The target was the flagellar protein FlgN from an FCB group bacterium, possibly a single domain of it. Its binding site was a mostly helical surface where hydrophobic patches lay among charged and polar side chains. The binder was a 63-residue minibinder with three helices. All structures and binding outcomes here were computed, and none was measured.

Target sequence: MSEPNNQEGIPLQPLNADEDEQMTTPQASRRLVEVINEEVRVFHELLDCLHCEQQAIVDDDIDAMMATTARKTEYVILAQRLEGERLRLVRMLSEQLEVDAEQADLQKLIAVIDSRHSEDLARMRQVLLDLNGKIRRTNENNAFLIRQSKRYTDRCLDILTGDPSDRGMYGKFGKTVKRTQTPKSVLNRTV

Starting design: MSVSKEDIEELLKIVEDVDDIEEVEEIIEEFTDDIEDEKEVVELKIIVINFFKERYFSSRINI

Here is the predicted structure of the unmutated complex.
């Protein structure tokens, strides 16, 4: 008799919010560790992707820029999903353990959670914060590199600091018309 | 080159209110659909996606 692994790649995933409350405290604690560990892995991959993007920008390698941008987007999607699941689990555990859930915060939860997990969670939390800082710094540097290269070919700085009157002719697209009606806003598929 | 300075500013304003990176990607693709210069397209994508990411990561993950 083979035991199908209900918990491995796919937990008996709650189909909706109504079923979140079926998870026991030990189950939610173990799942939280798994989610944060995956977040750390994804943040490492995203940072590596941003280093590749930086090199592609320096090399003016268009194909590499396109490839790294696509990979970067994939990792951001994963990061957003994992954050959502982490926040849900932190809220659930905070309610079960009677911690102030209003600003459910992992640091407060670590103080009351089973000691078997608390040390790992504290260490992983610090790793995630450090990676977040590195990702922010690298992301800002890459954006700066692009802006710097464009500055010498036209007046992009005028746009960013610019006077709205600089645009003398009211364009058909991309201005206030997108907030109201444009010939192309009828497409309905632009968002 | 068909992208004006005003168009870039408007695009950043639209993206500023978007919380979903996949939606940002769709907006960029619609905006760049008629741009033939691949370098301008990818540089615009980097600018807009990095603007979104800066907002996302600067809000700190509530950890």
């Amino acid at each position: 008799m083979s035991e199908p692994n209900n918990q491995e790649g796919i937990p008996l995933q709650p189909l909706n919010a109504d079923e979140d409350e079926q998870m026991t405290t030990p189950q939610a604690s173990r799942r939280l560790v798994e989610v944060i560990n995956e977040e750390v892995r994804v943040f490492h991959e995203l940072l590596d992707c941003l280093h590749c993007e930086q090199q592609a920008i320096v090399d003016d390698d268009i194909d590499a820029m396109m490839a790294t941008t696509a990979r970067k987007t994939e990792y951001v999607i994963l990061a957003q999903r994992l954050e959502g699941e982490r926040l849900r689990l932190v809220r659930m555990l905070s309610e079960q353990l009677e911690v102030d859930a209003e600003q459910a915060d992992l640091q407060k939860l670590i103080a009351v959670i089973d000691s078997r997990h608390s040390e790992d969670l504290a260490r992983m939390r610090q790793v995630l914060l450090d990676l977040n800082g590195k990702i922010r710094r690298t992301n800002e540097n890459n954006a700066f590199l692009i802006r710097q290269s464009k500055r010498y070919t036209d007046r992009c700085l005028d746009i960013l600091t610019g006077d709205p009157s600089d645009r003398g002719m009211y364009g058909k697209f991309g201005k206030t018309v997108k907030r109201t009606q444009t010939p192309k806003s009828v497409l309905n598929r632009t968002v | 080159m068909s992208v004006s300075k005003e168009d870039i500013e408007e695009l950043l304003k639209i993206v500023e209110d978007v919380d979903d990176i996949e939606e940002v990607e769709e907006i960029i693709e619609e905006f760049t659909d008629d741009i033939e210069d691949e370098k301008e397209v990818v540089e615009l994508k980097i600018i807009v996606i990095n603007f979104f990411k800066e907002r996302y990561f600067s809000s700190r993950i509530n950890i």

## Lys39 to Arg

With binder Lys39 changed to Arg, predicted affinity stayed about level with the starting design. The pose shifted, but Arg kept the salt bridge to target Asp60 and the packing on Ile62, so either positive side chain appeared to serve.

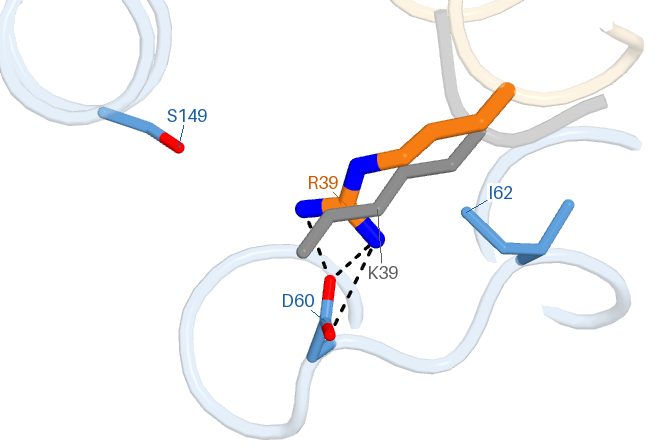
Lys39 to Arg, with the old side chain gray, the new one orange, and target Asp60, Ile62 and Ser149 blue. In every panel, a dashed line is a polar contact in that particular model; a bond that most other predictions lack is treated as absent in the text.

## Glu10 to Asn

Changing binder Glu10 to Asn left predicted affinity essentially unaltered. Neither side chain made steady contact with the target, which probably explained why the charge was dispensable.

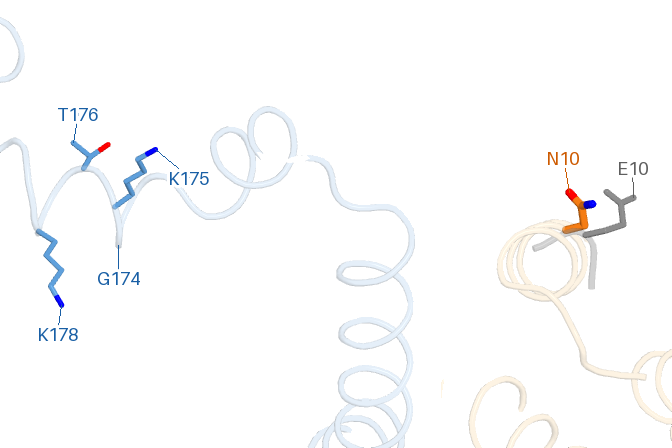
Glu10 to Asn, with target Gly174, Lys175, Thr176 and Lys178.

## Glu10 to Asp

For binder Glu10 to Asp, the model returned much the same binding. The shorter acid rested against target Tyr170 in a shifted pose, without evident benefit. The starting sequence remained the working design.

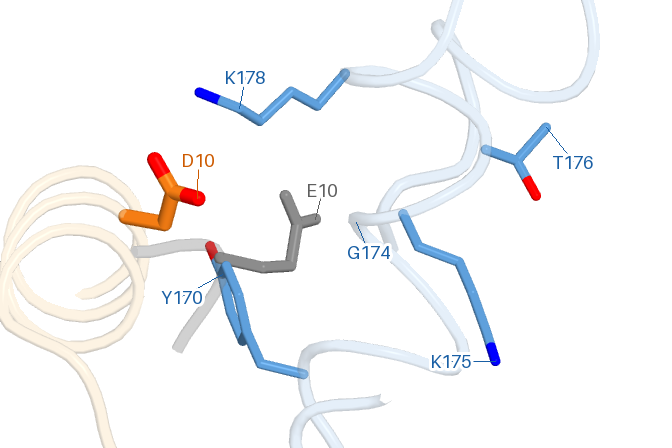
Glu10 to Asp, with target Tyr170, Lys175 and Lys178.

## Glu26 to Thr and Glu54 to Tyr

The variant with binder Glu26 to Thr and Glu54 to Tyr fell below the working design in predicted affinity. Position 26 made no steady contact either way. Tyr54 still packed on target Glu140 and removed a like-charge pairing with it, but gave up the salt bridge to Arg136. That loss was a plausible cause, though the edits were not separated.

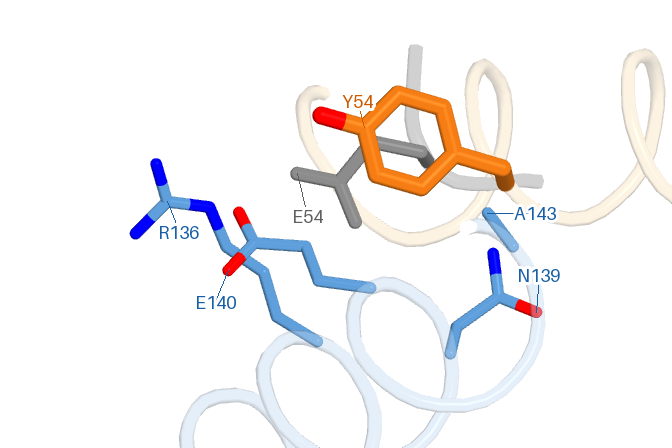
Glu54 to Tyr, with target Arg136, Asn139 and Glu140.

## Glu26 to Asp and Lys53 to Arg

Together, binder Glu26 to Asp and Lys53 to Arg greatly improved predicted affinity. Lys53 had hydrogen-bonded to target Asn139 but sat near the similarly charged Lys72. In a shifted pose, the longer Arg kept the packing on Val76, left Lys72, and reached target Ile135 and Asn132, hydrogen-bonding to the latter. Binder Glu54 took up a hydrogen bond to Asn139, and binder Phe52 settled on Val76.

Less repulsion and better packing may have helped. Asp26 made no steady contact, but neither edit was tested alone. Both were carried forward.

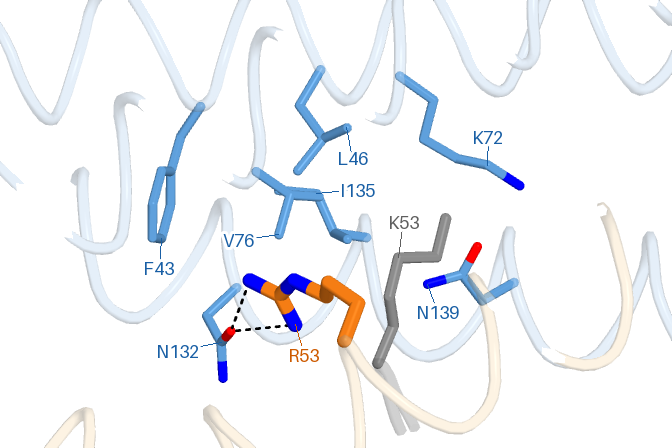
Lys53 to Arg, with target Lys72, Val76, Asn132, Ile135 and Asn139.

## Ile21 to Lys

The model gave far weaker binding for Ile21 to Lys, in the binder's second helix. Ile had packed on target Ile77, whereas the variant could not be placed reliably. A charge probably suited this hydrophobic patch poorly.

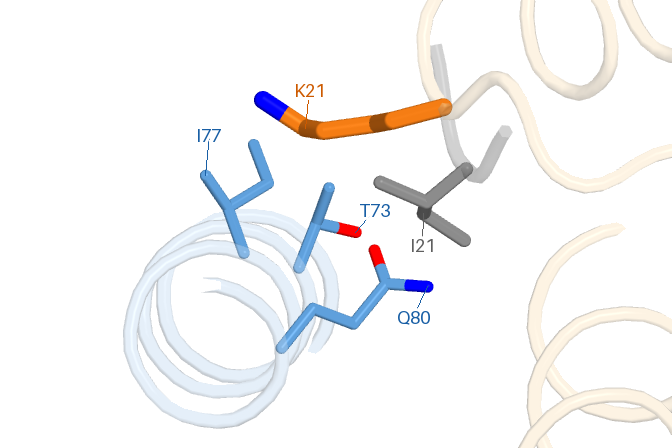
Ile21 to Lys, laid onto the earlier design's pose, with target Thr73, Ile77 and Gln80.

## Lys5 to Tyr and Tyr56 to His

With binder Lys5 to Tyr and Tyr56 to His, predicted affinity stayed near that of the working design. Lys5 had only grazed target Asp154, while Tyr5 packed on Arg147. Tyr56 had packed on target Gln80 and hydrogen-bonded to Glu83, but the smaller His hardly reached either. Gain and loss may have cancelled, or both may have been minor.

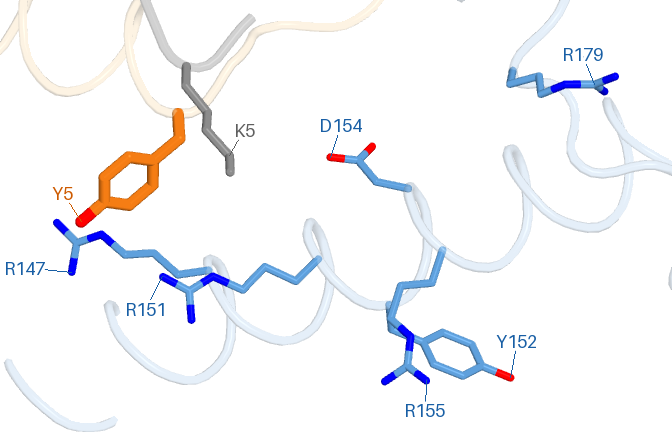
Lys5 to Tyr, with target Arg147, Asp154 and Arg155.

## Ile21 to Leu

Changing binder Ile21 to Leu improved predicted affinity. Where Ile had packed only on target Ile77, Leu also covered Thr73 and Val76. Leu branches farther from the backbone, which apparently fitted this patch better while keeping it hydrophobic. Salt bridges also formed from binder Glu9 to target Arg147 and from binder Glu43 to target Lys150. This variant became the working design.

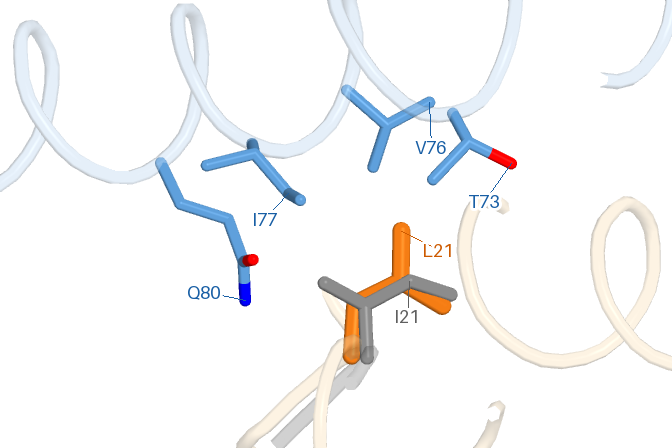
Ile21 to Leu, with target Thr73, Val76 and Ile77.

## Asn50 to Ser and Ile63 to Leu

Modelled binding was greatly impaired by binder Asn50 to Ser with Ile63 to Leu. The shorter Ser kept contact with target Asn139 but lost the hydrogen bonds to target Glu53 and Lys72. At the binder's tip, Leu63 stayed on target Arg125 and traded Leu106 for Arg86, Leu128 and Leu129. The lost hydrogen bonds seemed the likelier cause, though either edit could have contributed.

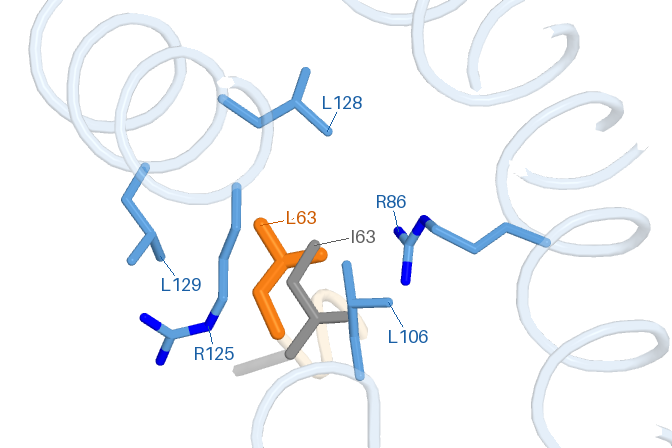
Ile63 to Leu, with target Arg86, Leu106, Arg125, Leu128 and Leu129.

## Ile47 to Ser

The variant with binder Ile47 to Ser sank below the working design in predicted affinity. Ile had packed on target Ile146, which the small, polar Ser scarcely reached, and neighbouring binder Ile46 lost contact with target Ile57. Reduced hydrophobic burial was the likely cost.

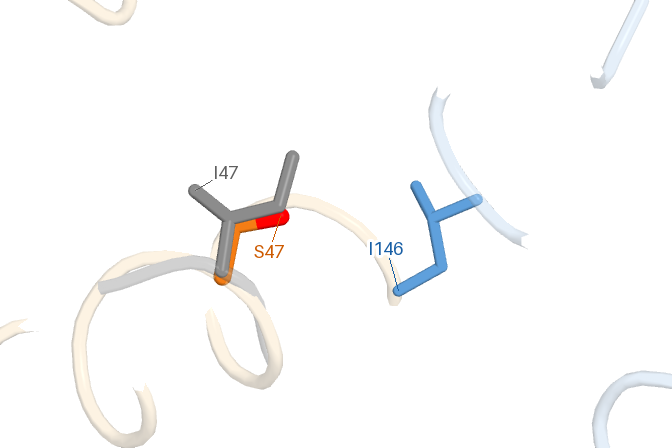
Ile47 to Ser, with the old binder laid onto the new pose and target Ile146 drawn.

## Ile49 to Phe

Predicted affinity was severely compromised by binder Ile49 to Phe. Ile had packed on target Lys72, whereas the ring lay on Thr69. The pose shifted, binder Leu21 left target Thr73, and binder Asp19 lost its backbone hydrogen bond to target Gln80. The change in side-chain shape may have unsettled the fit.

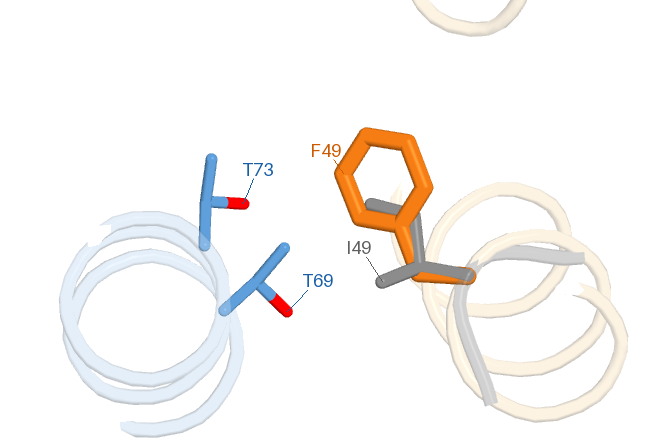
Ile49 to Phe, with the old binder laid onto the new pose and target Thr69 and Thr73 drawn.

## Asp20 to Ala and Tyr56 to Trp

For binder Asp20 to Ala with Tyr56 to Trp, the model gave much poorer binding. Asp20, in a loop, had made no steady target contact, and Tyr56 had packed on target Gln80. No dependable pose emerged, leaving it open whether the bulkier ring or the altered loop was responsible.

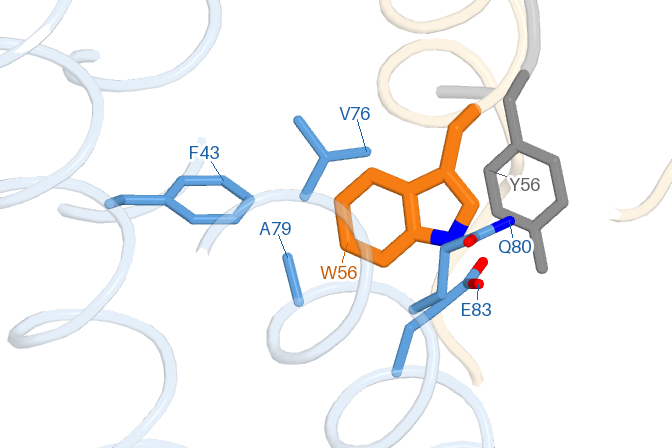
Tyr56 to Trp, laid onto the earlier design's pose, with target Val76, Gln80 and Glu83.

## Ile49 to Phe and Phe57 to Leu

With binder Ile49 to Phe and Phe57 to Leu, predicted affinity fell far below the working design. The binder adopted a different pose. Position 49 moved from target Lys72 to Met66 and Thr69, while position 57 left target Ala79, Gln80 and Glu83 for Leu46, Lys72, Val76 and Asn139. Phe49 had already been very costly alone, so this said little about Leu57.

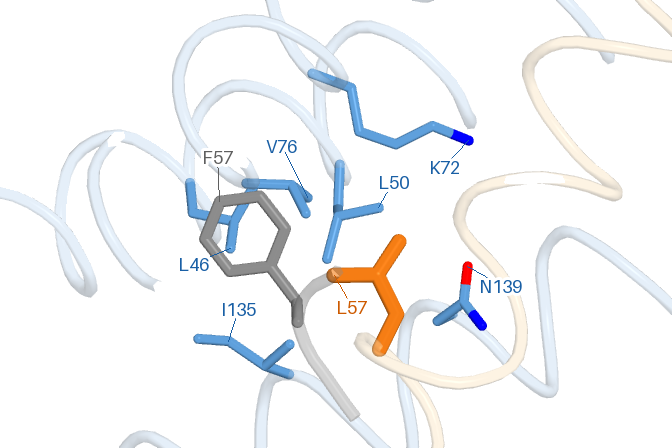
Phe57 to Leu, with the old binder laid onto the new pose and target Leu46, Lys72, Val76 and Asn139 drawn.

## Phe57 to Leu and Ile61 to Ser

Pairing binder Phe57 to Leu with Ile61 to Ser sharply reduced predicted affinity. Leu57 lost the ring's packing on target Ala79, Gln80 and Glu83, making only glancing contacts. Ile61 had packed on target Phe43 and Asn132, but Ser held no steady contact. Shrinking both side chains probably left this end of the helix underpacked.

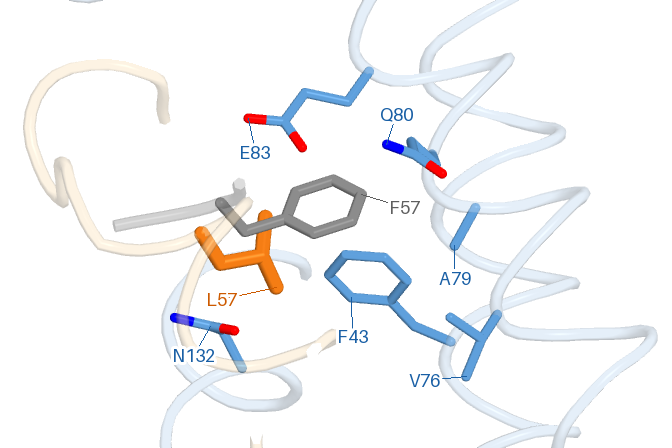
Phe57 to Leu, with target Ala79, Gln80, Glu83 and Asn132.

## Phe52 to Pro

The model returned greatly impaired binding for binder Phe52 to Pro. Phe had packed on target Val76 and Gln80, whereas Pro made no lasting contact and the pose shifted. Proline also lacks the backbone NH needed for helical hydrogen bonding, so it may have distorted the third helix.

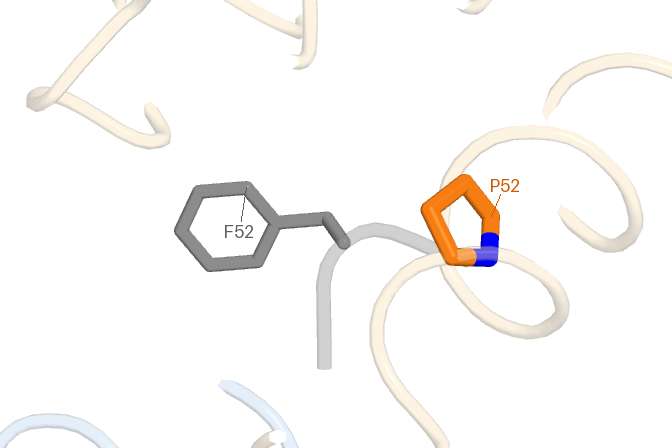
Phe52 to Pro, with the old binder laid onto the new pose and no target residue close enough to draw.

## Asn50 to Tyr

The variant with binder Asn50 to Tyr dropped far below the working design in predicted affinity and had no reliable pose. Asn had hydrogen-bonded to target Glu53 and Lys72 while packing on Asn139. Its compact amide can both donate and accept hydrogen bonds, and a large ring probably could not reproduce that geometry.

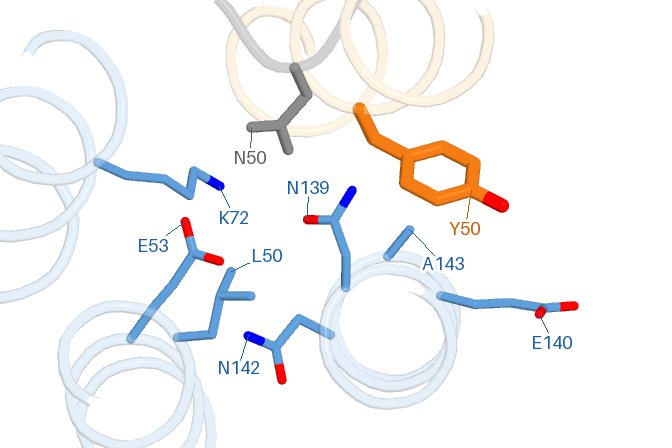
Asn50 to Tyr, with target Glu53, Lys72 and Asn139.

## Ile49 to Leu

Changing binder Ile49 to Leu greatly lowered predicted affinity. Leu still packed on target Lys72, and although the salt bridge from binder Glu9 to target Arg147 disappeared, the contacts did not explain so large a drop. Together with the Phe result, this suggested that the particular shape of Ile mattered.

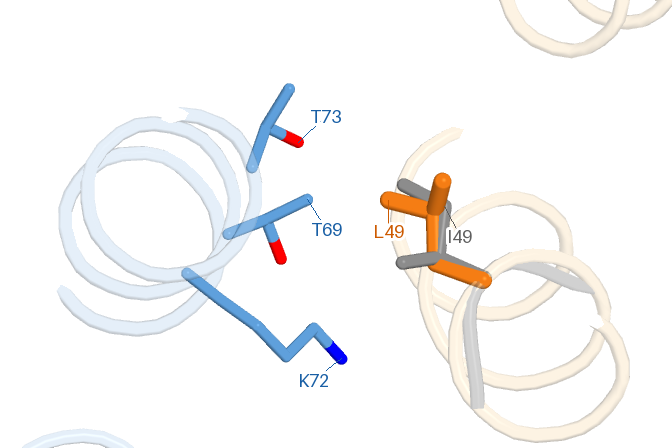
Ile49 to Leu, with the old binder laid onto the new pose and target Thr69, Lys72 and Thr73 drawn.

## What the predictions favored

The best design carried Ile21 to Leu, Glu26 to Asp and Lys53 to Arg. Its interface was modelled with confidence, and its predicted binding was far better than at the start.

Final design: MSVSKEDIEELLKIVEDVDDLEEVEDIIEEFTDDIEDEKEVVELKIIVINFFRERYFSSRINI

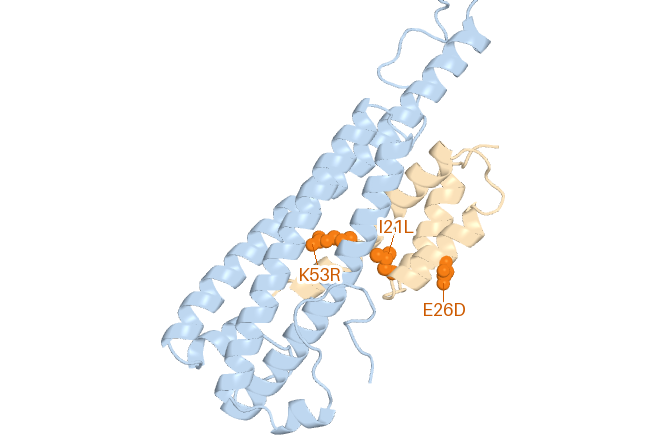
The final complex, with the target pale blue, the binder pale orange, and side chains that differ from the start as orange spheres.

The binder's third helix carried most of the interface, supported by the second. The predictions favored hydrophobic binder side chains of specific shape: Leu21 on target Thr73, Val76 and Ile77, Ile47 on target Ile146, Ile49 on target Lys72, and Phe52 on target Val76 and Gln80. Paired edits gave weaker evidence for keeping binder Phe57 and Ile61.

Among polar binder residues, they favored the compact Asn50 between target Glu53 and Lys72 and, more tentatively, Arg53 reaching target Asn132 and Glu54 paired with target Arg136. Binder position 39 accepted Lys or Arg opposite target Asp60, and position 10 tolerated both replacements tried.

In the binder, the predictions argued against a positive charge at 21, a small polar residue at 47, Leu or Phe at 49, a bulky ring at 50, and proline at 52.